The binder covers a mostly helical face of the bacterial regulatory protein RecX, where alanines, leucines and methionines form a nonpolar patch with polar residues around its rim. Two binder helices lie against this face. All structures here are models, and the effects on binding are estimates drawn from them, untested by experiment.

Target sequence: MSEADKARQALYATVTRQIESNTPPAAGKAMKRLREKGYSDEQAMGLIAAALSHEMTTVMKSGTTYNAARYAKSLDRLPKLPWSKA

Starting binder: SNDEEWYEMFVEVVERLIEIVENNVEKLDEESLKFFIDIAEFLKEVMKSYKDEEHVEKLKKALKILKKYYKKKKQ

Backbone model:
């Protein structure tokens, strides 16, 4: 298993934790909404993980600024990915 | 190789997270604290997979601090 695969699995575990804790609420809402739209659990997980990794990268570039509204918006726009409007 | 580039990238992200915690933790709101806890748990598992025990230990310390402040904000 490549190191990229290990990192992806760790990212999926993080998404699962967010959904299970309902924190942020938008993560669980996105999973439910994507399932209702016909996405498989794996497809929905991958999309949510992409939004999470994008927010993580954004925060690390900006320093201390996590924007909960920005992350929630990225999740609410799925399956549209956050970089698609750039 | 590709593995070394990934490792170096993750180390940089870990070091950045630790800096944020050391310099700014008291300024973080509840939502930010929860987000940084999630990221630190993720990075800890990544560093474990690379057997980088030094950064795993640093992440454990950062997590302890983050969780302490998160608990305060929830009260």
């Amino acid at each position: 298993m490549s190191e990229a695969d290990k990192a992806r699995q760790a990212l999926y575990a993080t998404v699962t934790r967010q959904i299970e804790s309902n924190t942020p609420p938008a993560a669980g809402k996105a999973m439910k909404r994507l399932r209702e739209k016909g996405y498989s659990d794996e497809q929905a997980m991958g999309l949510i993980a992409a939004a999470l990794s994008h927010e993580m990268t954004t925060v690390m570039k900006s320093g201390t600024t996590y924007n909960a509204a920005r992350y929630a918006k990225s999740l609410d726009r799925l399956p549209k990915l956050p970089w698609s409007k750039a | 190789s590709n593995d070394e580039e990934w490792y170096e990238m993750f180390v940089e992200v870990v070091e950045r997270l630790i800096e944020i915690v050391e310099n700014n933790v008291e300024k973080l709101d509840e939502e930010s604290l929860k987000f940084f806890i999630d990221i630190a748990e993720f990075l800890k598992e990544v560093m474990k997979s690379y057997k980088d025990e030094e950064h795993v230990e640093k992440l454990k310390k950062a997590l302890k601090i983050l969780k302490k402040y998160y608990k305060k904000k929830k009260q």

Each round makes one or two swaps in the running best binder and is judged against it.

What happens in round 1 with Arg16Lys? Arg16, on the binder's first helix, rests against target Met60 and hydrogen bonds to its backbone.

Prediction: The chance of binding is about the same. Lysine keeps the packing but loses the hydrogen bond, suggesting that this bond matters little. The starting design stays.

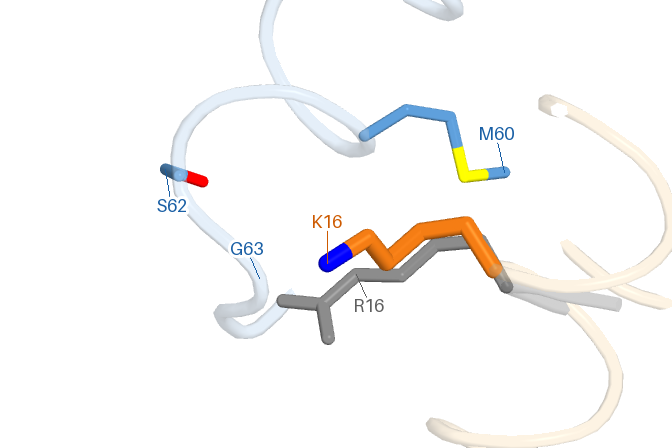
Arg16Lys beside target Met60, Ser62 and Gly63, with the old side chain gray, the new one orange and target residues blue. The close-ups each come from a single predicted structure, whose polar contacts are dashed; a bond that most other predictions lack is treated as absent in the text.

How does the binder respond to Leu28Glu with Ser32Val? Leu28 sits in a loop without steady target contact, while Ser32, on the second helix, touches target Tyr66.

Prediction: This variant is less likely to bind. The model cannot place it with confidence, so its contacts offer no explanation, and neither swap can be singled out.

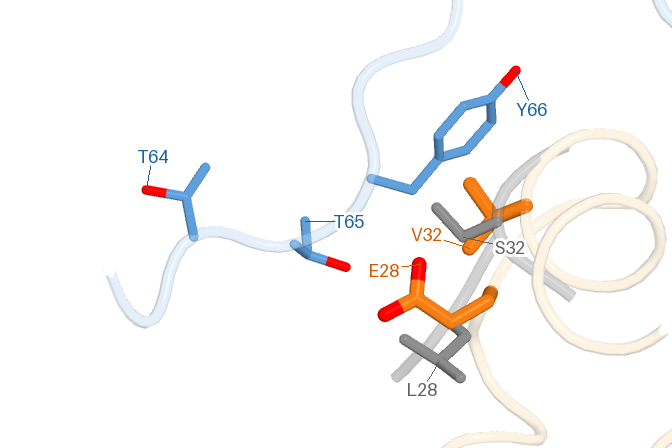
Ser32Val and Leu28Glu, with target Thr64, Thr65 and Tyr66.

What about Glu41Tyr with Phe42His? On the second helix, Glu41 grazes target Arg17, and Phe42 lies against target Ala10, Leu11 and Met56.

Prediction: Binding becomes less likely, and no reliable pose emerges. Polar histidine may suit that greasy patch poorly, though the tyrosine could also be responsible.

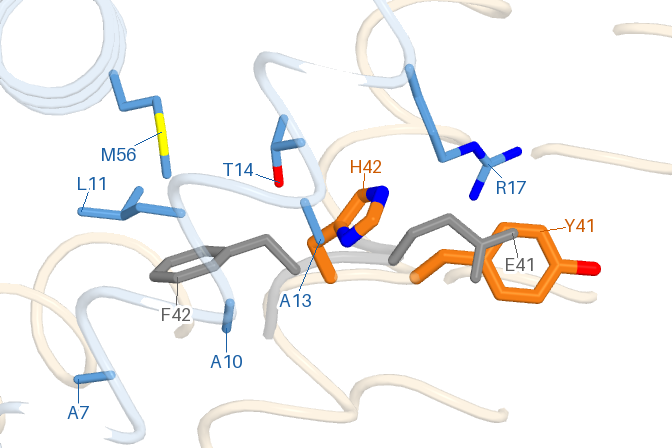
Phe42His and Glu41Tyr near target Ala10, Leu11, Arg17 and Met56.

Round 4 pairs Glu12Asp with Glu31Ala; what follows? Glu12, on the first helix, has no regular partner on the target. Glu31, on the second, leans on target Ala68.

Prediction: The model finds this design far more likely to bind, and it becomes the running best. Asp12 makes no steady contact either, Ala31 only brushes target Tyr66 and Ala68, and binder Ser32 loses its contact with Tyr66. Removing a charge beside nonpolar surface may help, but the contacts do not explain the gain, and the credit belongs to the pair.

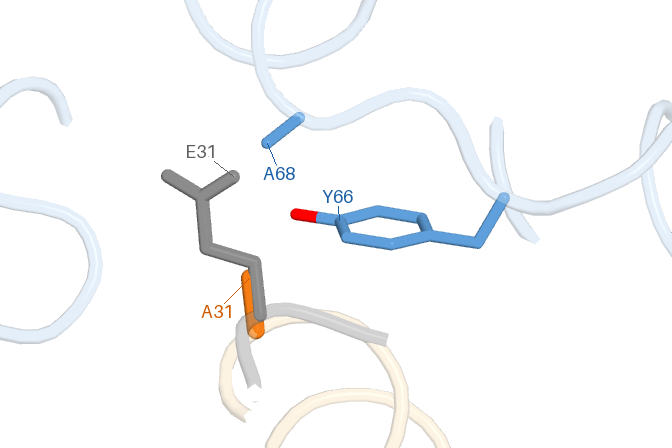
Glu31Ala beside target Tyr66 and Ala68.

What does Ile39Ala do? Ile39 sits midway along the second helix, against target Met56.

Prediction: The binder is far less likely to bind. Ala39 still touches Met56, and binder Ser32 and Phe35 pick up contacts with target Tyr66 and Met56, respectively. A lone methyl group probably leaves much of isoleucine's space unfilled.

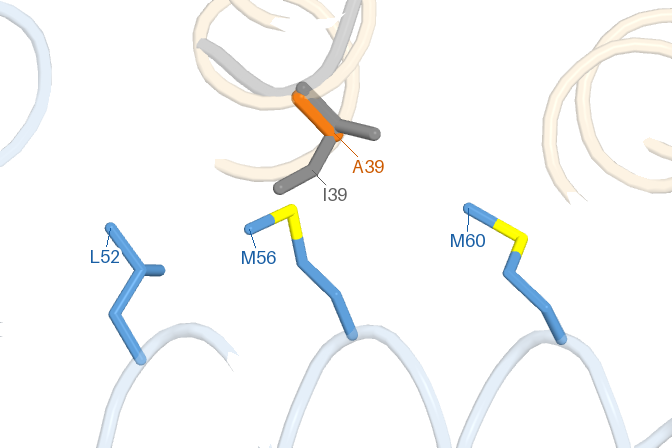
Ile39Ala among target Leu52, Met56 and Met60.

How does Phe42Leu fare? The Phe42 ring spans target Ala10, Leu11 and Met56.

Prediction: The likelihood of binding drops sharply, and the pose becomes uncertain. Leucine is hydrophobic too, so the site seems to need the size or flat shape of phenylalanine as well.

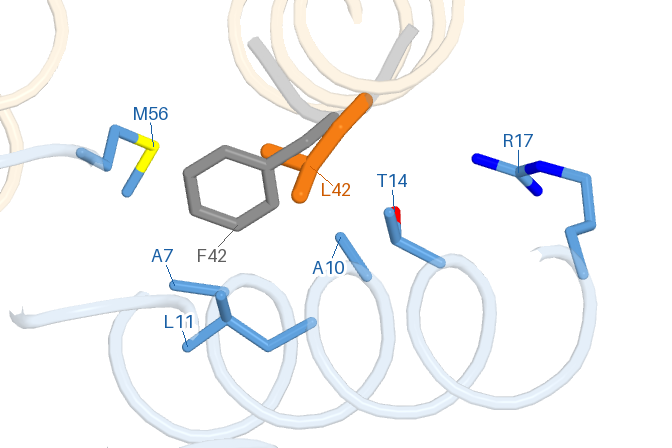
Phe42Leu near target Ala10, Leu11, Thr14 and Met56.

Where do Lys34Ser and Glu45Met lead? Both are on the second helix, Lys34 resting on target Thr23 and Glu45 just skimming target Ala10.

Prediction: Together they make binding less likely. Ser34 hardly reaches Thr23, while Met45 settles against target Ala10 and Ala13. Binder Ile20, Ser32 and Phe35 also gain contacts, with target Met60, Tyr66 and Met56, respectively. Losing lysine's reach may outweigh all this, though neither swap is tested alone.

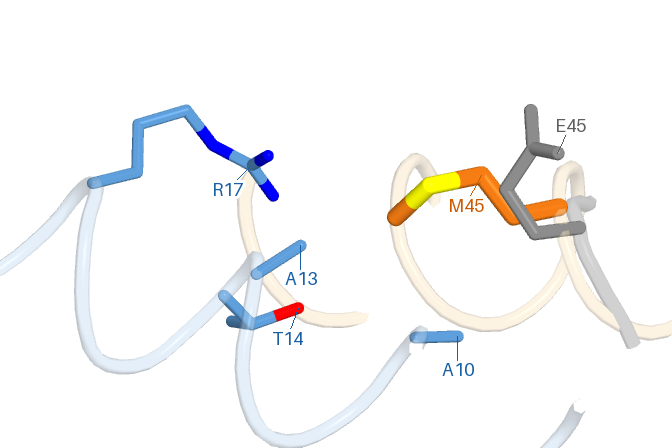
Glu45Met beside target Ala10, Ala13, Thr14 and Arg17.

In round 8, what comes of Val13Leu? Val13, on the first helix, touches target Met60.

Prediction: The design is more likely to bind and takes over as the running best. Leu13 keeps the Met60 contact, and binder Ile39 now meets that methionine too. The longer side chain plausibly tightens the nonpolar cluster, and leucine also tends to favor a helix more than valine does.

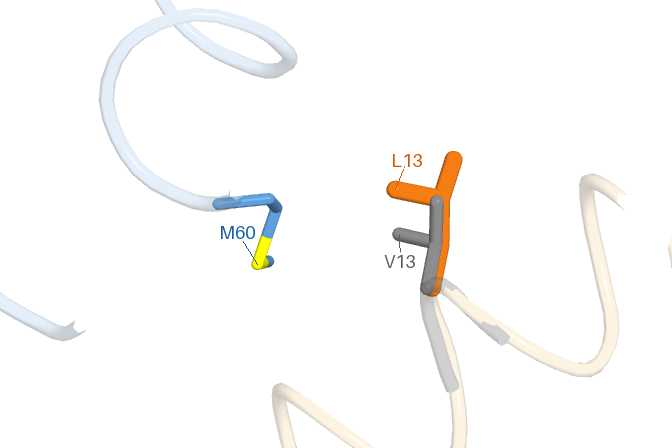
Val13Leu next to target Met60.

What would you expect from Ala31Ile with Asp38Tyr? Ala31 lightly touches target Tyr66 and Ala68. Asp38, further along the second helix, lies against target Thr14 and hydrogen bonds to target Gln18.

Prediction: Binding is far less likely, with no dependable pose. Either larger side chain could crowd the interface, and tyrosine may be unable to reproduce aspartate's short polar link.

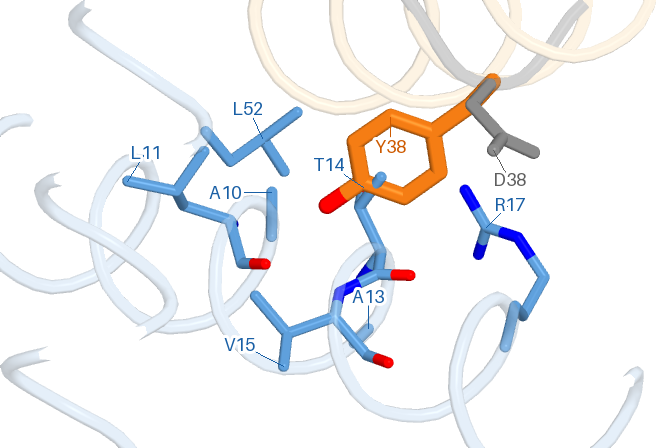
Asp38Tyr, laid onto the earlier design's pose, near target Leu11, Thr14 and Arg17.

With Leu13 now nearby, what does Arg16Lys do? Arg16 still packs against target Met60 and bonds to its backbone.

Prediction: The odds of binding hardly move, and Arg16 stays. Lysine again keeps the packing without the hydrogen bond, so either long, positive side chain appears to serve.

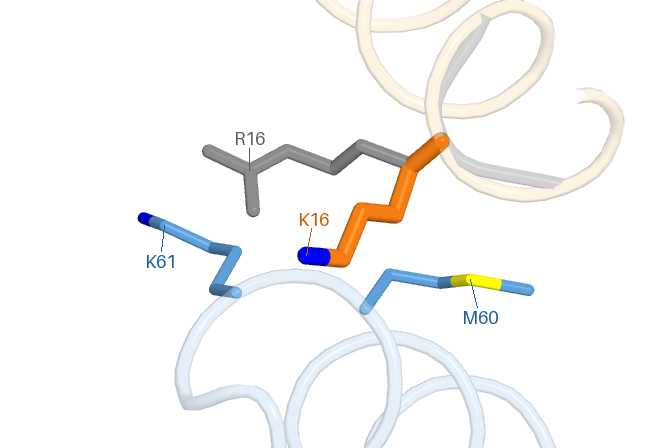
Arg16Lys beside target Met60 and Lys61.

And Arg16Leu combined with Asp38Thr? The outgoing residues hydrogen bond to the target, Arg16 at the backbone of Met60, where it also packs, and Asp38 at Gln18, while touching Thr14.

Prediction: This pair leaves the binder far less likely to bind, and its placement is unresolved. Since lysine manages without the bond at position 16, suspicion falls on the loss of Asp38, but leucine's shorter, uncharged side chain could contribute.

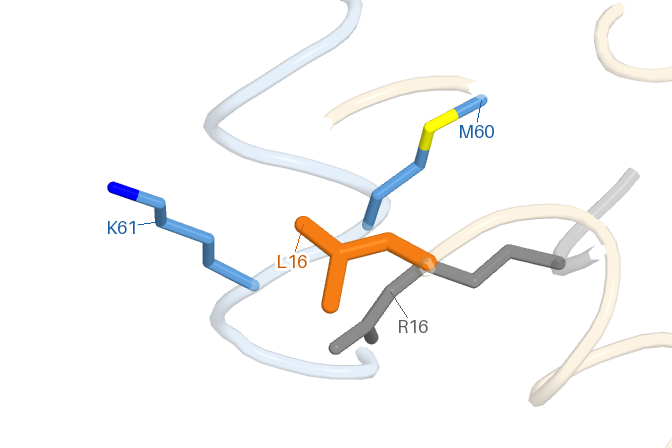
Arg16Leu beside target Met60 and Lys61.

Round 12 brings Ser49Ile; what is its effect? Ser49, toward the end of the second helix, touches target Lys6.

Prediction: The chance of binding rises, giving a new running best. Ile49 reaches target Glu3 as well as Lys6. Both have charged tips on hydrocarbon stems, and isoleucine probably covers those stems better than serine can.

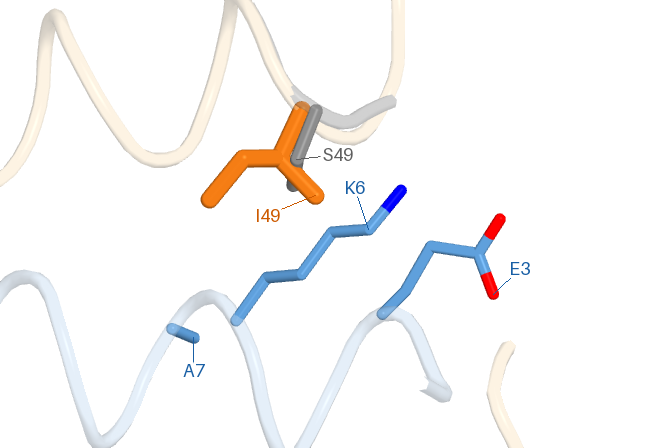
Ser49Ile beside target Glu3, Lys6 and Ala7.

What follows from Glu5Ala? Glu5 lies early in the first helix and has no lasting contact with the target.

Prediction: The variant is about as likely to bind as before, and the swap is not kept. Ala5 makes no steady contact either, which fits a position outside the interface.

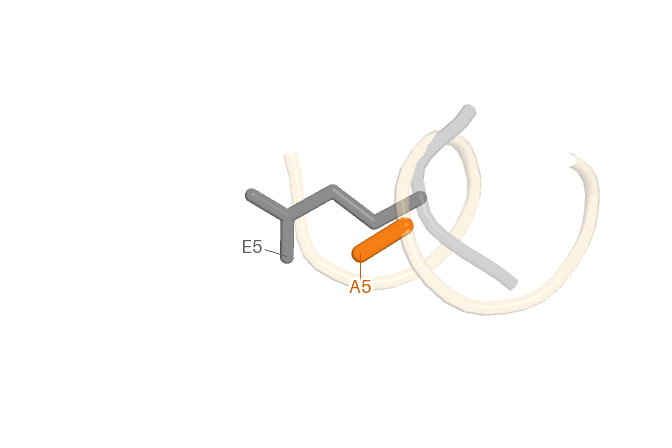
Glu5Ala, with no target residue close enough to draw.

How do Ile39Tyr and Phe42Met behave together? Ile39 meets target Met56 and Met60, while Phe42 covers target Ala10, Leu11 and Met56.

Prediction: Binding becomes much less likely, and the model settles on no trustworthy pose. Changing both neighbors of Met56 may spoil the central fit, though this round cannot divide the blame.

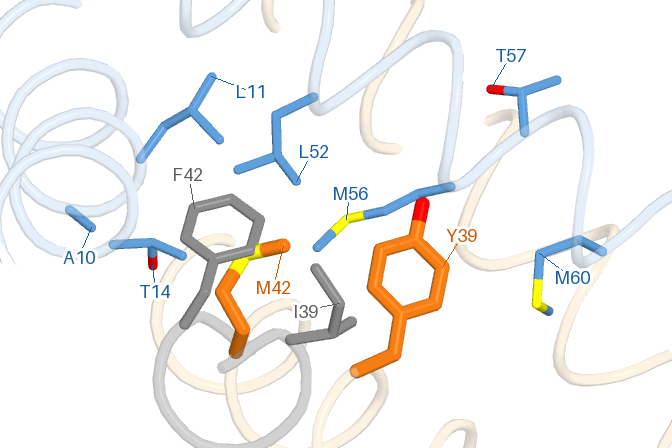
Phe42Met and Ile39Tyr near target Ala10, Leu11, Met56 and Met60.

What does Ile39Tyr do alone? It replaces the same isoleucine against target Met56 and Met60.

Prediction: The single swap makes the design far less likely to bind. Tyr39 touches both methionines and even hydrogen bonds to the backbone of Met56, but its ring may be too bulky. Taken with the alanine result, this suggests a space suited to a medium-sized nonpolar side chain.

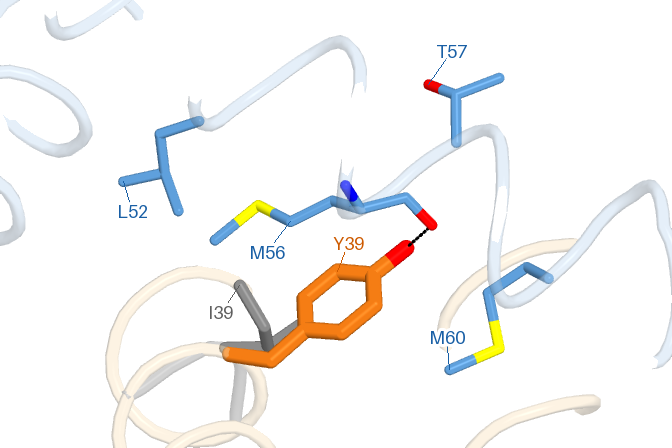
Ile39Tyr among target Leu52, Met56, Thr57 and Met60.

What of Asp38Ala with Ile49Leu? Asp38 hydrogen bonds to target Gln18, and Ile49 lies against target Glu3 and Lys6.

Prediction: The prospect of binding falls steeply, and the pose is in doubt. Alanine's side chain cannot form the hydrogen bond, although leucine's different shape may matter too.

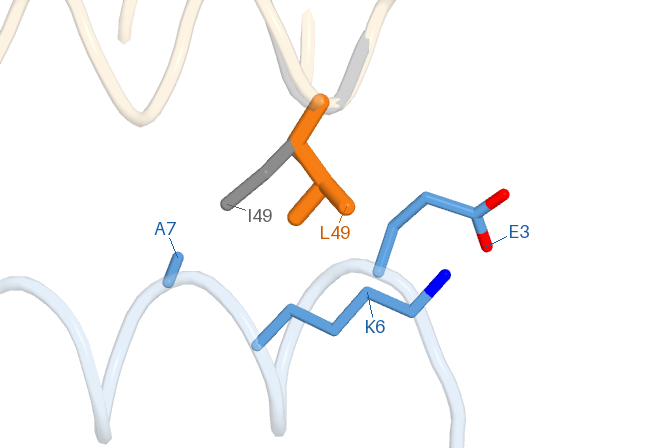
Ile49Leu, laid onto the earlier design's pose, near target Glu3, Lys6 and Ala7.

How does Ile49Leu fare with Asp38 left in place? The outgoing isoleucine contacts target Glu3 and Lys6.

Prediction: The binder is less likely to bind. Leu49 holds Lys6 but loses Glu3, so where the side chain branches seems to matter. The drop is smaller than with Asp38Ala included, which suggests that Asp38 makes its own contribution.

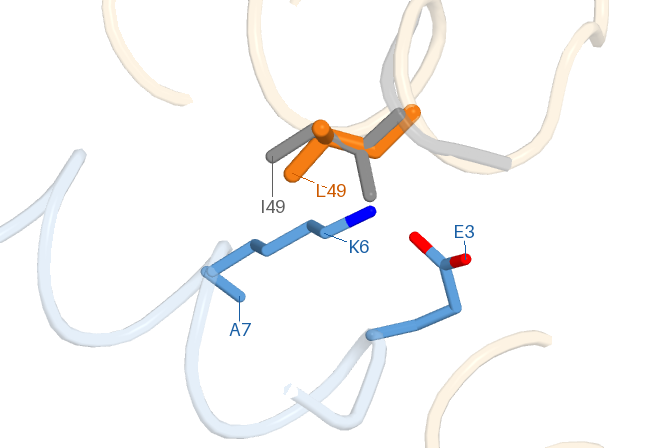
Ile49Leu beside target Glu3, Lys6 and Ala7.

The best design overall is the one from round 12, carrying Glu12Asp, Val13Leu, Glu31Ala and Ser49Ile. By the model, it is far more likely to bind than the starting design, and its interface is predicted with confidence.

Final binder: SNDEEWYEMFVDLVERLIEIVENNVEKLDEASLKFFIDIAEFLKEVMKIYKDEEHVEKLKKALKILKKYYKKKKQ

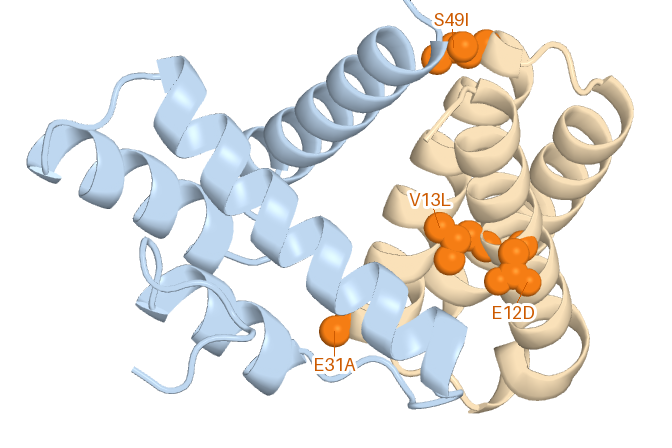
The final complex, with the target pale blue, the binder pale orange and side chains that differ from the start as orange spheres.

So what does this target want? The predictions favor well-fitted nonpolar packing around its Met56 and Met60. On the binder, that means phenylalanine at 42, which also covers target Ala10 and Leu11, isoleucine at 39, and leucine over valine at 13. Binder Phe10, Leu17, Phe35, Phe36 and Val46 complete the modeled nonpolar face, though no swap tests them.

At the rim, the predictions favor isoleucine at 49 against target Glu3 and Lys6, aspartate at 38 facing target Gln18, and either arginine or lysine at 16. Ala31 and Asp12 are supported only as a pair. They argue against shrinking position 39 to alanine or enlarging it to tyrosine, giving up the ring at 42, or removing Asp38, though the evidence for Asp38 comes from paired swaps. In these models, an added contact or hydrogen bond does not make up for a side chain that fits poorly.